The target was a protein toxin, possibly a single domain of a longer chain. Its binding site was a patch of β-strands flanked by loops, offering aromatic and aliphatic side chains, exposed backbone groups and a polar corner containing a lysine.

Target sequence: MSTKAIVKSFLQELKQIIKTWDIFFVNRPKNSVQDLADLGITANSRKEIIAQLEIEDYCEGPLPETQFNGKELWIFGKIIKKQEVYIKLTISSATNNAICISFHKAEHPMEFPFKQEIEKL

The starting design, a helical minibinder of 63 residues: SDREARKALQDPEKQDEYFQLFARLLEETGSREAAEEAFEREKGMPMSPQPFEVLFTIYLESQ

Modelled complex:
């Protein structure tokens, strides 16, 4: 299975879990929603951003050195007002959990392996 | 109940409260199973694996 196919599969499962069971956000200083206020991001809008992630937003994962609680960690990015936003996620179908471990302004440049040039109609 | 625990973990203040208790119990007991049992006793409610998985995920991230 290609990496792109694996990312697509992860996103389909993530969105299904979020729709039925919601998503949990880890409350840590690095994930302060106040630090995102200049981007227009509120606590409620984080869920909407994650639910709308696409393959082009993929950056890295599953992380081979970090298998967390038997789960794999996935890194996505969003560009909002020219700021890269770092999003780290994990899911578990066995416990019906989606957990956003990180949601903060990127501290290093992010790479988007599947991002393409602007699509034409 | 699981519904109560899931709702609490959605509230940042309650999540912090539950996390601080769980982390202390992990450090005191040295065992996830023992910490979970102690957590249930202190809160006075049985819980399933789902809320504890969230709490343990937070703990691992904090390390």
């Amino acid at each position: 299975m290609s990496t792109k196919a694996i990312v697509k599969s992860f996103l389909q499962e993530l969105k299904q879990i979020i729709k039925t069971w919601d998503i949990f956000f880890v409350n840590r200083p690095k994930n302060s929603v106040q630090d995102l206020a200049d981007l227009g991001i509120t606590a409620n809008s984080r869920k909407e951003i994650i639910a709308q992630l696409e393959i082009e937003d993929y950056c890295e994962g599953p992380l081979p050195e970090t298998q967390f609680n038997g789960k794999e960690l996935w890194i996505f990015g969003k560009i909002i007002k020219k700021q890269e936003v770092y999003i780290k996620l994990t899911i578990s179908s066995a416990t019906n959990n989606a957990i956003c471990i990180s949601f903060h302004k990127a501290e290093h440049p992010m790479e988007f392996p599947f991002k393409q040039e602007i699509e034409k109609l | 109940s699981d519904r109560e625990a899931r709702k609490a973990l959605q509230d940042p203040e309650k999540q912090d409260e539950y996390f601080q208790l769980f982390a202390r119990l992990l450090e005191e007991t040295g065992s996830r199973e023992a910490a979970e049992e102690a957590f249930e006793r202190e809160k006075g409610m049985p819980m399933s694996p789902q809320p504890f998985e969230v709490l343990f995920t937070i703990y691992l991230e904090s390390q």

On one side of the site, binder R6, L9, Q10 and V54 gathered around target F24, while binder Q10, Q15 and D16 made hydrogen bonds along the target loop from I23 to N27. The binder's fourth helix covered the rest, meeting target F68, K71, T95, N97, I99 and I101. All structures and binding outcomes described here were predicted by computation, and none was measured. A script chose the mutations and applied them to the working design, meaning the best design up to that point.

The first mutant, Q10->N, was a poorer predicted binder than the starting design. From the first helix, Q10 had hydrogen bonded to the backbone of target I23 and rested against target F24. Asparagine keeps the amide but is one methylene shorter, so it may have fallen short of that backbone, although the mutant could not be placed reliably enough to tell.

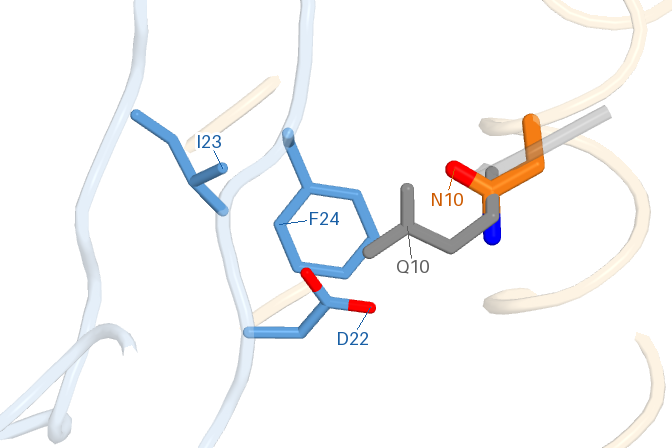
Binder Q10->N, with the old side chain in gray, the new one in orange, and target D22, I23 and F24 in blue. Throughout, dashed lines are the polar contacts of just the one model drawn; the discussion ignores those that don't recur across predictions.

D16->E/E53->L was predicted to destabilize the complex greatly. Binder D16, in the second helix, had hydrogen bonded to target N27, and binder E53, in the fourth, had formed a salt bridge with target K71 while touching target T95. No dependable arrangement emerged for the mutant. Leucine cannot pair with a lysine's charge, which offered a plausible cause, but the longer acid at position 16 could also have contributed.

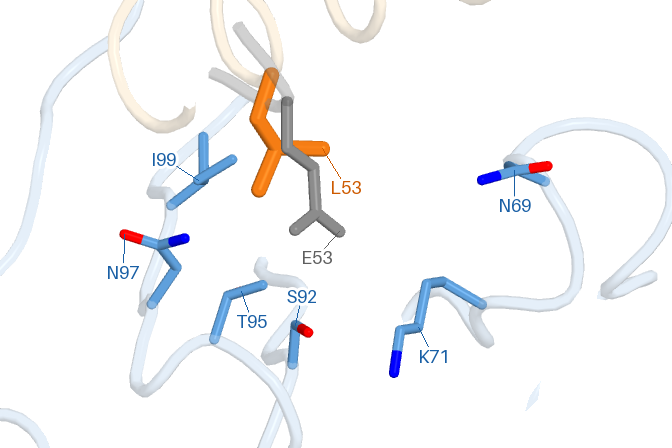
Binder E53->L among target N69, K71, S92, T95, N97 and I99.

With D16->L/E53->L, the design was much less likely to bind, by the model. Both acids had become hydrocarbon, unable to keep their polar links to target N27 and K71, and the binding geometry was uncertain. The shared E53->L cast suspicion on the missing salt bridge, though neither double mutant isolated it.

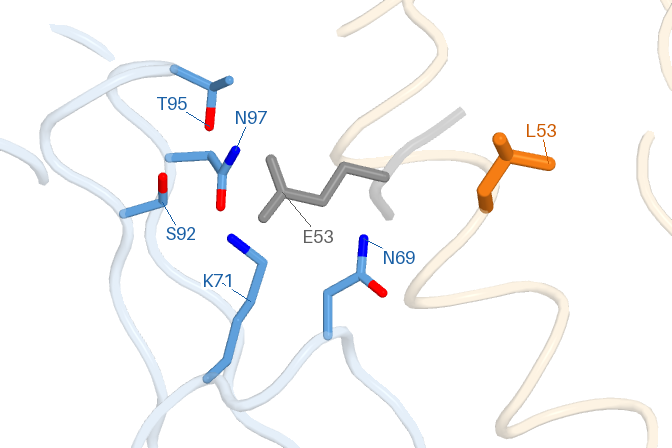
Binder E53->L beside target K71, S92, T95 and N97.

F56->I, in the fourth helix, was predicted to weaken binding sharply. Binder F56 had no persistent target contact in the starting design, and the mutant had no trustworthy placement, so contacts did not explain the result. One possibility was that the smaller, β-branched isoleucine supported the helix or its packing less well.

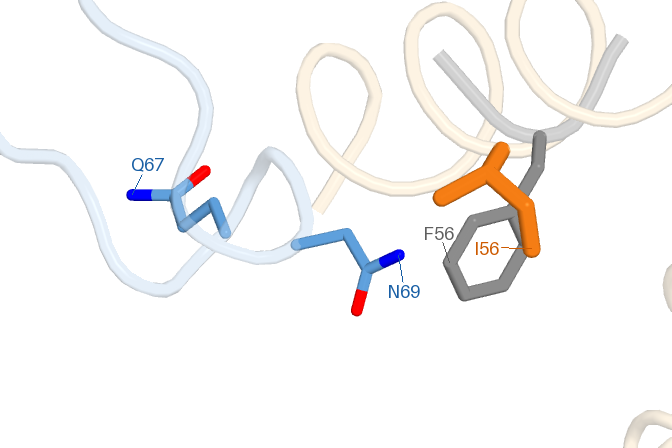
Binder F56->I near target Q67 and N69.

L9->V/L60->H gave a far poorer predicted binder, leaving the starting design in place. Each leucine had lain against an aromatic ring, binder L9 on target F24 and binder L60 on target F68. Valine has less reach and histidine is more polar, so either could have eroded a hydrophobic contact, but the predicted complex was too uncertain to show how.

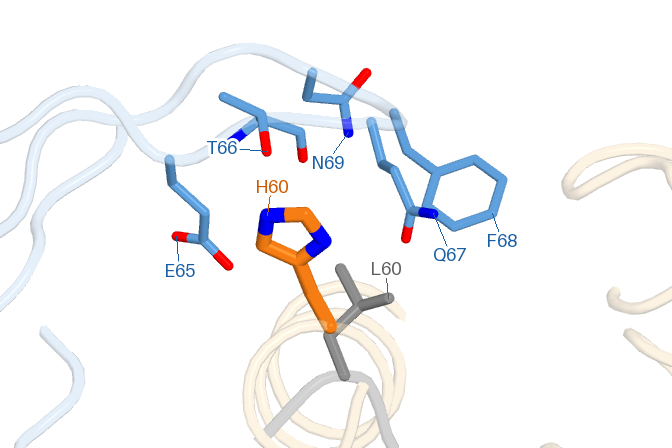
Binder L60->H alongside the target loop from E65 to N69.

E61->A was predicted to stabilize the complex greatly, and this mutant became the working design. The glutamate, near the end of the fourth helix, had lain on target I101, whereas alanine settled against target V26 and F68. Elsewhere, the backbone of binder P12 gained a hydrogen bond to target N27, binder D16 lost its own bond to that residue, and binder V54 met target N97. A small nonpolar side chain probably suited this hydrophobic patch better than a carboxylate, which is costly to withdraw from water.

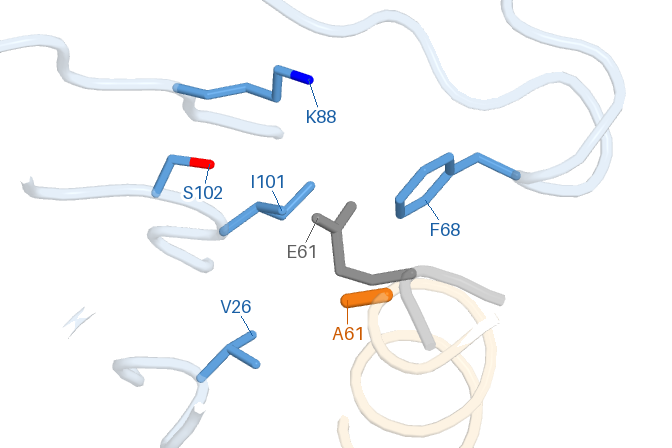
Binder E61->A with target V26, F68, K88 and I101.

On that background, R6->W/L60->V was much less likely to bind, by the model, and was discarded. Binder R6 had hydrogen bonded to the backbone of target W21 and leaned on target W21 and F24, while binder L60 had covered target F68. The mutant's position on the target was unresolved. The bulky tryptophan may have fitted badly, or the short valine may have lost touch with target F68.

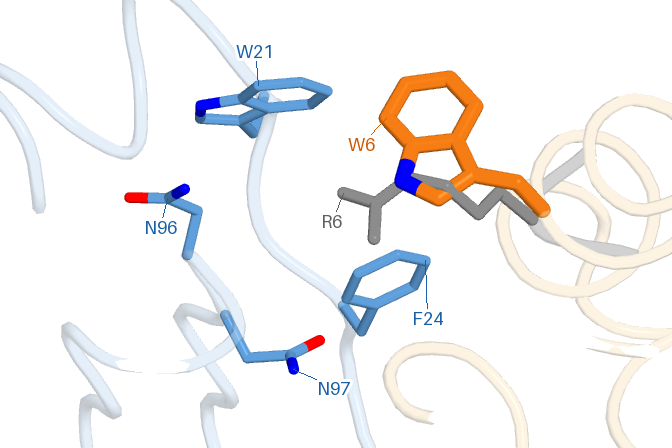
Binder R6->W near target W21, F24, N96 and N97.

E53->D was predicted to strengthen binding and was carried forward with E61->A. In the working design, the glutamate's only steady contact had been its salt bridge to target K71. Aspartate preserved it, added hydrogen bonds to target T95 and N97, and nestled against the threonine. The shorter side chain apparently held the carboxylate where it could engage the whole polar corner.

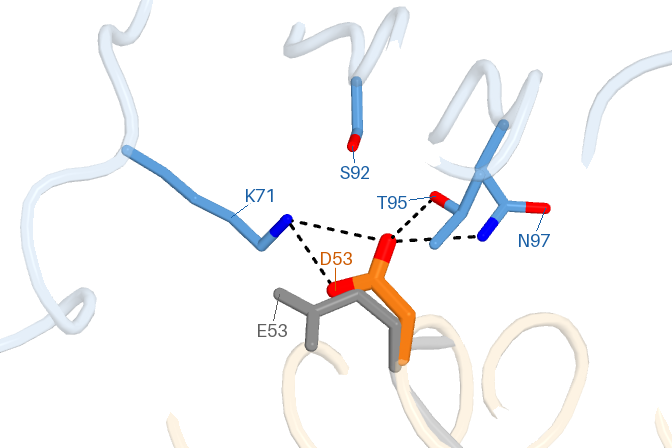
Binder E53->D surrounded by target K71, S92, T95 and N97.

D53->N produced a far poorer predicted binder, so aspartate stayed. Asparagine still hydrogen bonded to target T95 and N97, but the salt bridge to target K71 became an ordinary hydrogen bond. Binder Q50 exchanged its backbone bond to target N97 for a bond to the backbone of target N96, and binder P12 and F56 lost their respective contacts with target N27 and N69. Because the two side chains are almost the same size, the comparison pointed to the negative charge as the important feature.

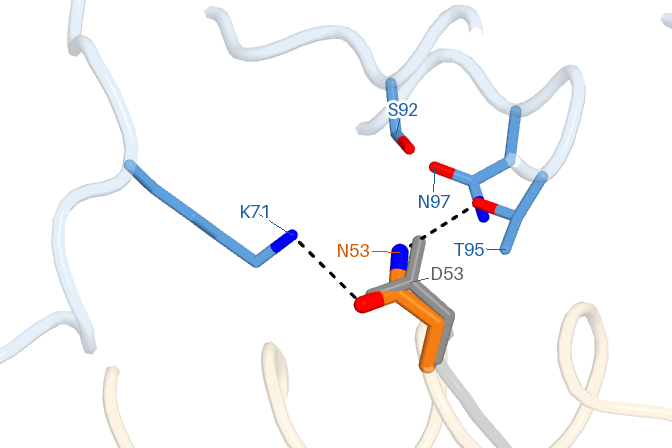
Binder D53->N with target K71, S92, T95 and N97.

The double mutation D53->T/A61->Y was predicted to destabilize the complex severely. Threonine could not reproduce the salt bridge to target K71. Tyrosine introduced a large ring where alanine had fitted against target V26 and F68, with its backbone bonded to target R28. Lost charge and crowding were both reasonable explanations, and there was no reliable structure to distinguish them.

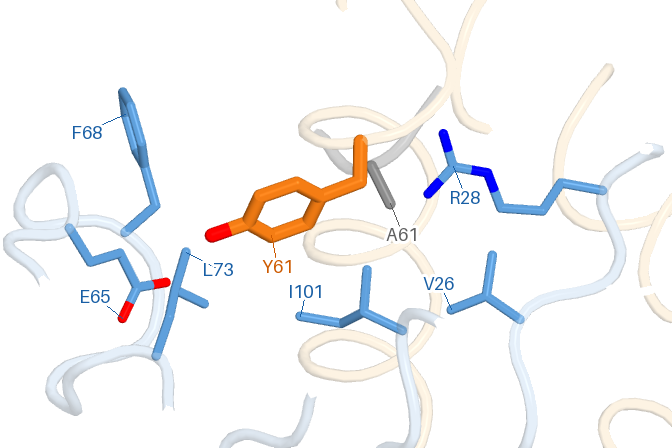
Binder A61->Y among target V26, R28, F68, L73 and I101.

L26->I/S62->N was more likely to bind, by the model, and both mutations entered the working design. Binder position 26, in the second helix, had no lasting target contact before or after. Binder S62 had none either, and the asparagine replacing it only grazed target V26, N27 and R28. Such faint contacts did not clearly account for the gain, which could not be assigned to either mutation.

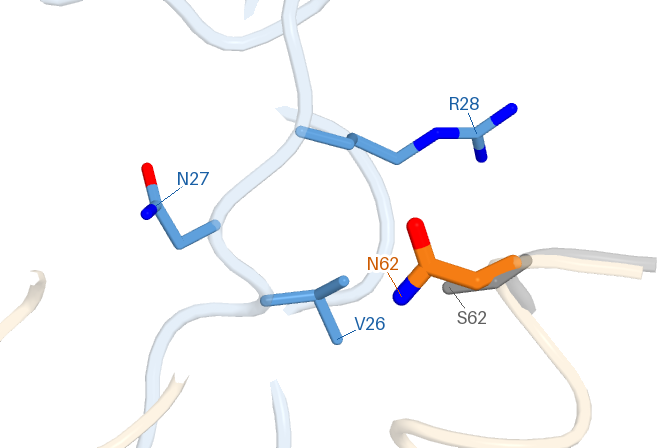
Binder S62->N next to target V26, N27 and R28.

Q15->I was predicted to weaken binding greatly. From the second helix, the glutamine had hydrogen bonded to the backbone of target F25 and N27 and had lain against the latter. Isoleucine has no side-chain donor or acceptor, and the mutant found no convincing position. The amide therefore seemed to be an important anchor on this loop.

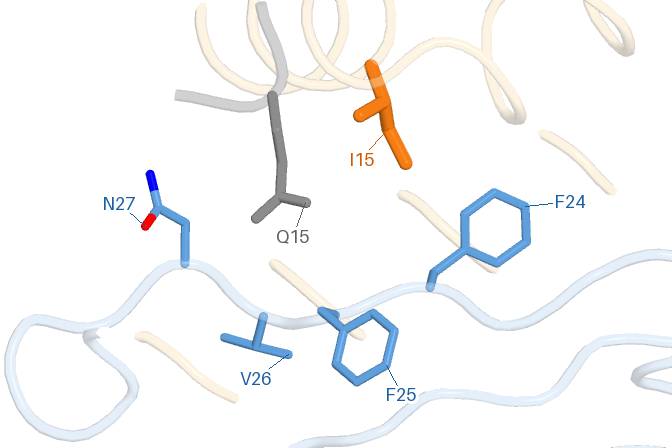
Binder Q15->I beside target F24, F25, V26 and N27.

R6->L left predicted binding essentially unchanged and was not adopted. In this working design, the arginine in the first helix simply rested on target F24, and leucine did the same. The useful part of the arginine here was probably its aliphatic stem, which leucine could replace.

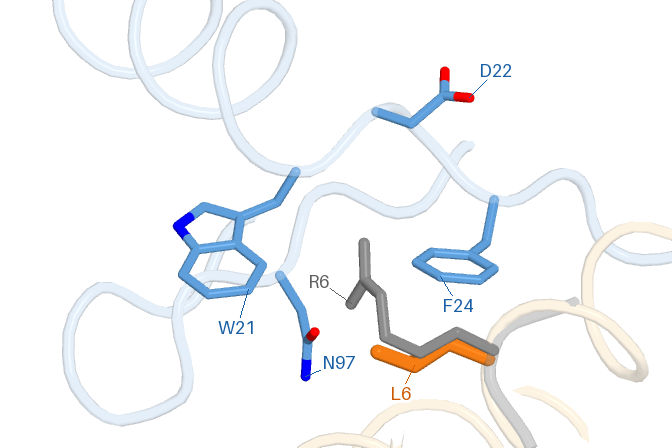
Binder R6->L with target W21, D22, F24 and N97.

The L60->F mutant was a poorer predicted binder than the working design. Leucine had contacted target F68, and phenylalanine spread across target Q67, F68 and N69. The wider contact did not explain the loss, although a rigid ring beside these polar neighbours may have fitted the loop less comfortably than leucine.

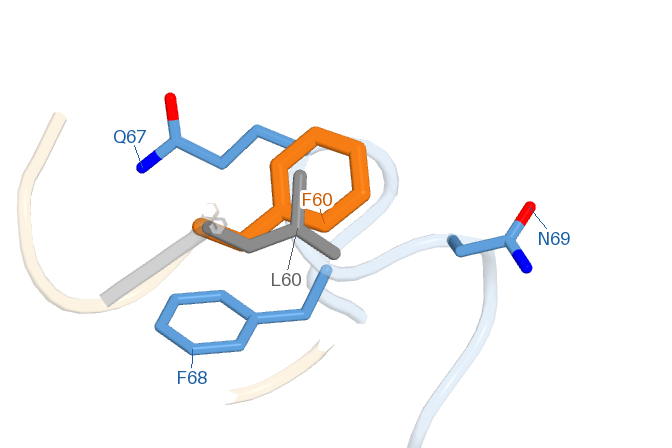
Binder L60->F against target Q67, F68 and N69.

Q50->M/A61->E was predicted to destabilize the complex substantially. Methionine, in the fourth helix, kept the backbone bond to target N97 but shifted its packing from target T95 to F24. The restored glutamate left target V26 and F68 for I101 and formed a salt bridge with target K88. Binder L60 gained contact with target Q67, while binder P12 and T57 lost theirs with target N27 and K71, respectively. The result agreed with the earlier preference for alanine at position 61, despite the new salt bridge, but methionine may have shared the blame.

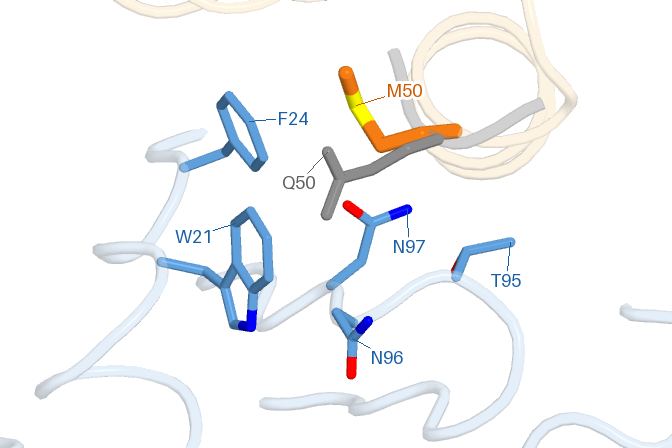
Binder Q50->M near target W21, F24, T95 and N97.

Q50->L/Q63->Y was far less likely to bind, by the model. Leucine touched target F24 as well as T95 and N97, but the backbone hydrogen bond to target N97 disappeared, and binder D53 no longer lay against target T95. Binder residue 63, at the chain's end, made no steady contact in either form. Disturbance of the polar corner was the more visible explanation, though an effect of the tyrosine could not be excluded.

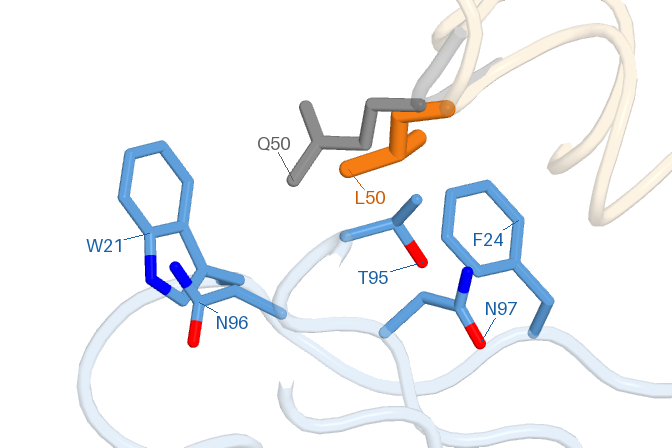
Binder Q50->L with target F24, T95, N96 and N97.

T57->H was predicted to weaken binding considerably and was rejected. Both threonine and histidine, in the middle of the fourth helix, sat against target K71 and I99, so the contacts alone gave no reason. The larger imidazole may have been hard to accommodate between the helix and the target's strands.

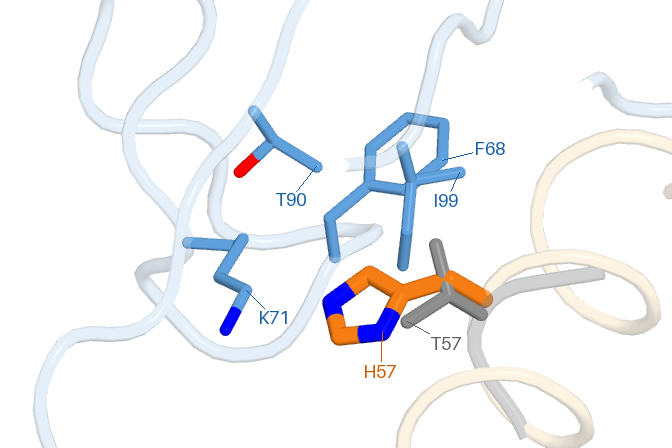
Binder T57->H among target F68, K71, T90 and I99.

The best design overall carried L26->I/E53->D/E61->A/S62->N. It was a far better predicted binder than the starting design, and its interface was modelled with confidence.

Final sequence: SDREARKALQDPEKQDEYFQLFARLIEETGSREAAEEAFEREKGMPMSPQPFDVLFTIYLANQ

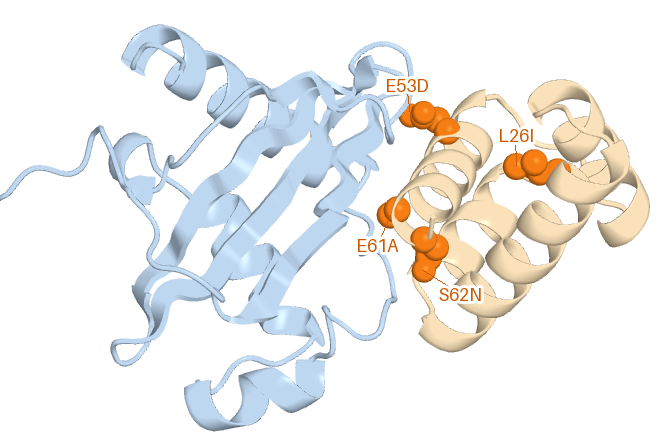
The whole final complex, with the target in pale blue, the binder in pale orange and the side chains that differ from the start as orange spheres.

Taken together, the predictions favored a binder with compact side chains along the face of its fourth helix. Binder position 53 called for a negative charge opposite target K71, best supplied by aspartate, which also reached target T95 and N97. Position 61 favored a small nonpolar alanine against target V26 and F68. Between them, threonine was preferred to histidine at position 57, over target I99, and leucine to phenylalanine at position 60, on target F68. Phenylalanine was preferred to isoleucine at position 56, which ended up beside target N69.

Along the target loop from I23 to N27, the predictions favored glutamines at binder positions 10 and 15, with the reach and polarity to bond to the backbone. Nonpolar surface from binder positions 6, 9 and 54 covered target F24, and either arginine or leucine served at position 6. Support for keeping binder L9 and Q50, and for adopting binder I26 and N62, came only from paired mutations. The changes to avoid, by the model, were neutralizing position 53, returning glutamate to position 61, enlarging position 57 or 60, and shortening or removing the amides that held the target's backbone.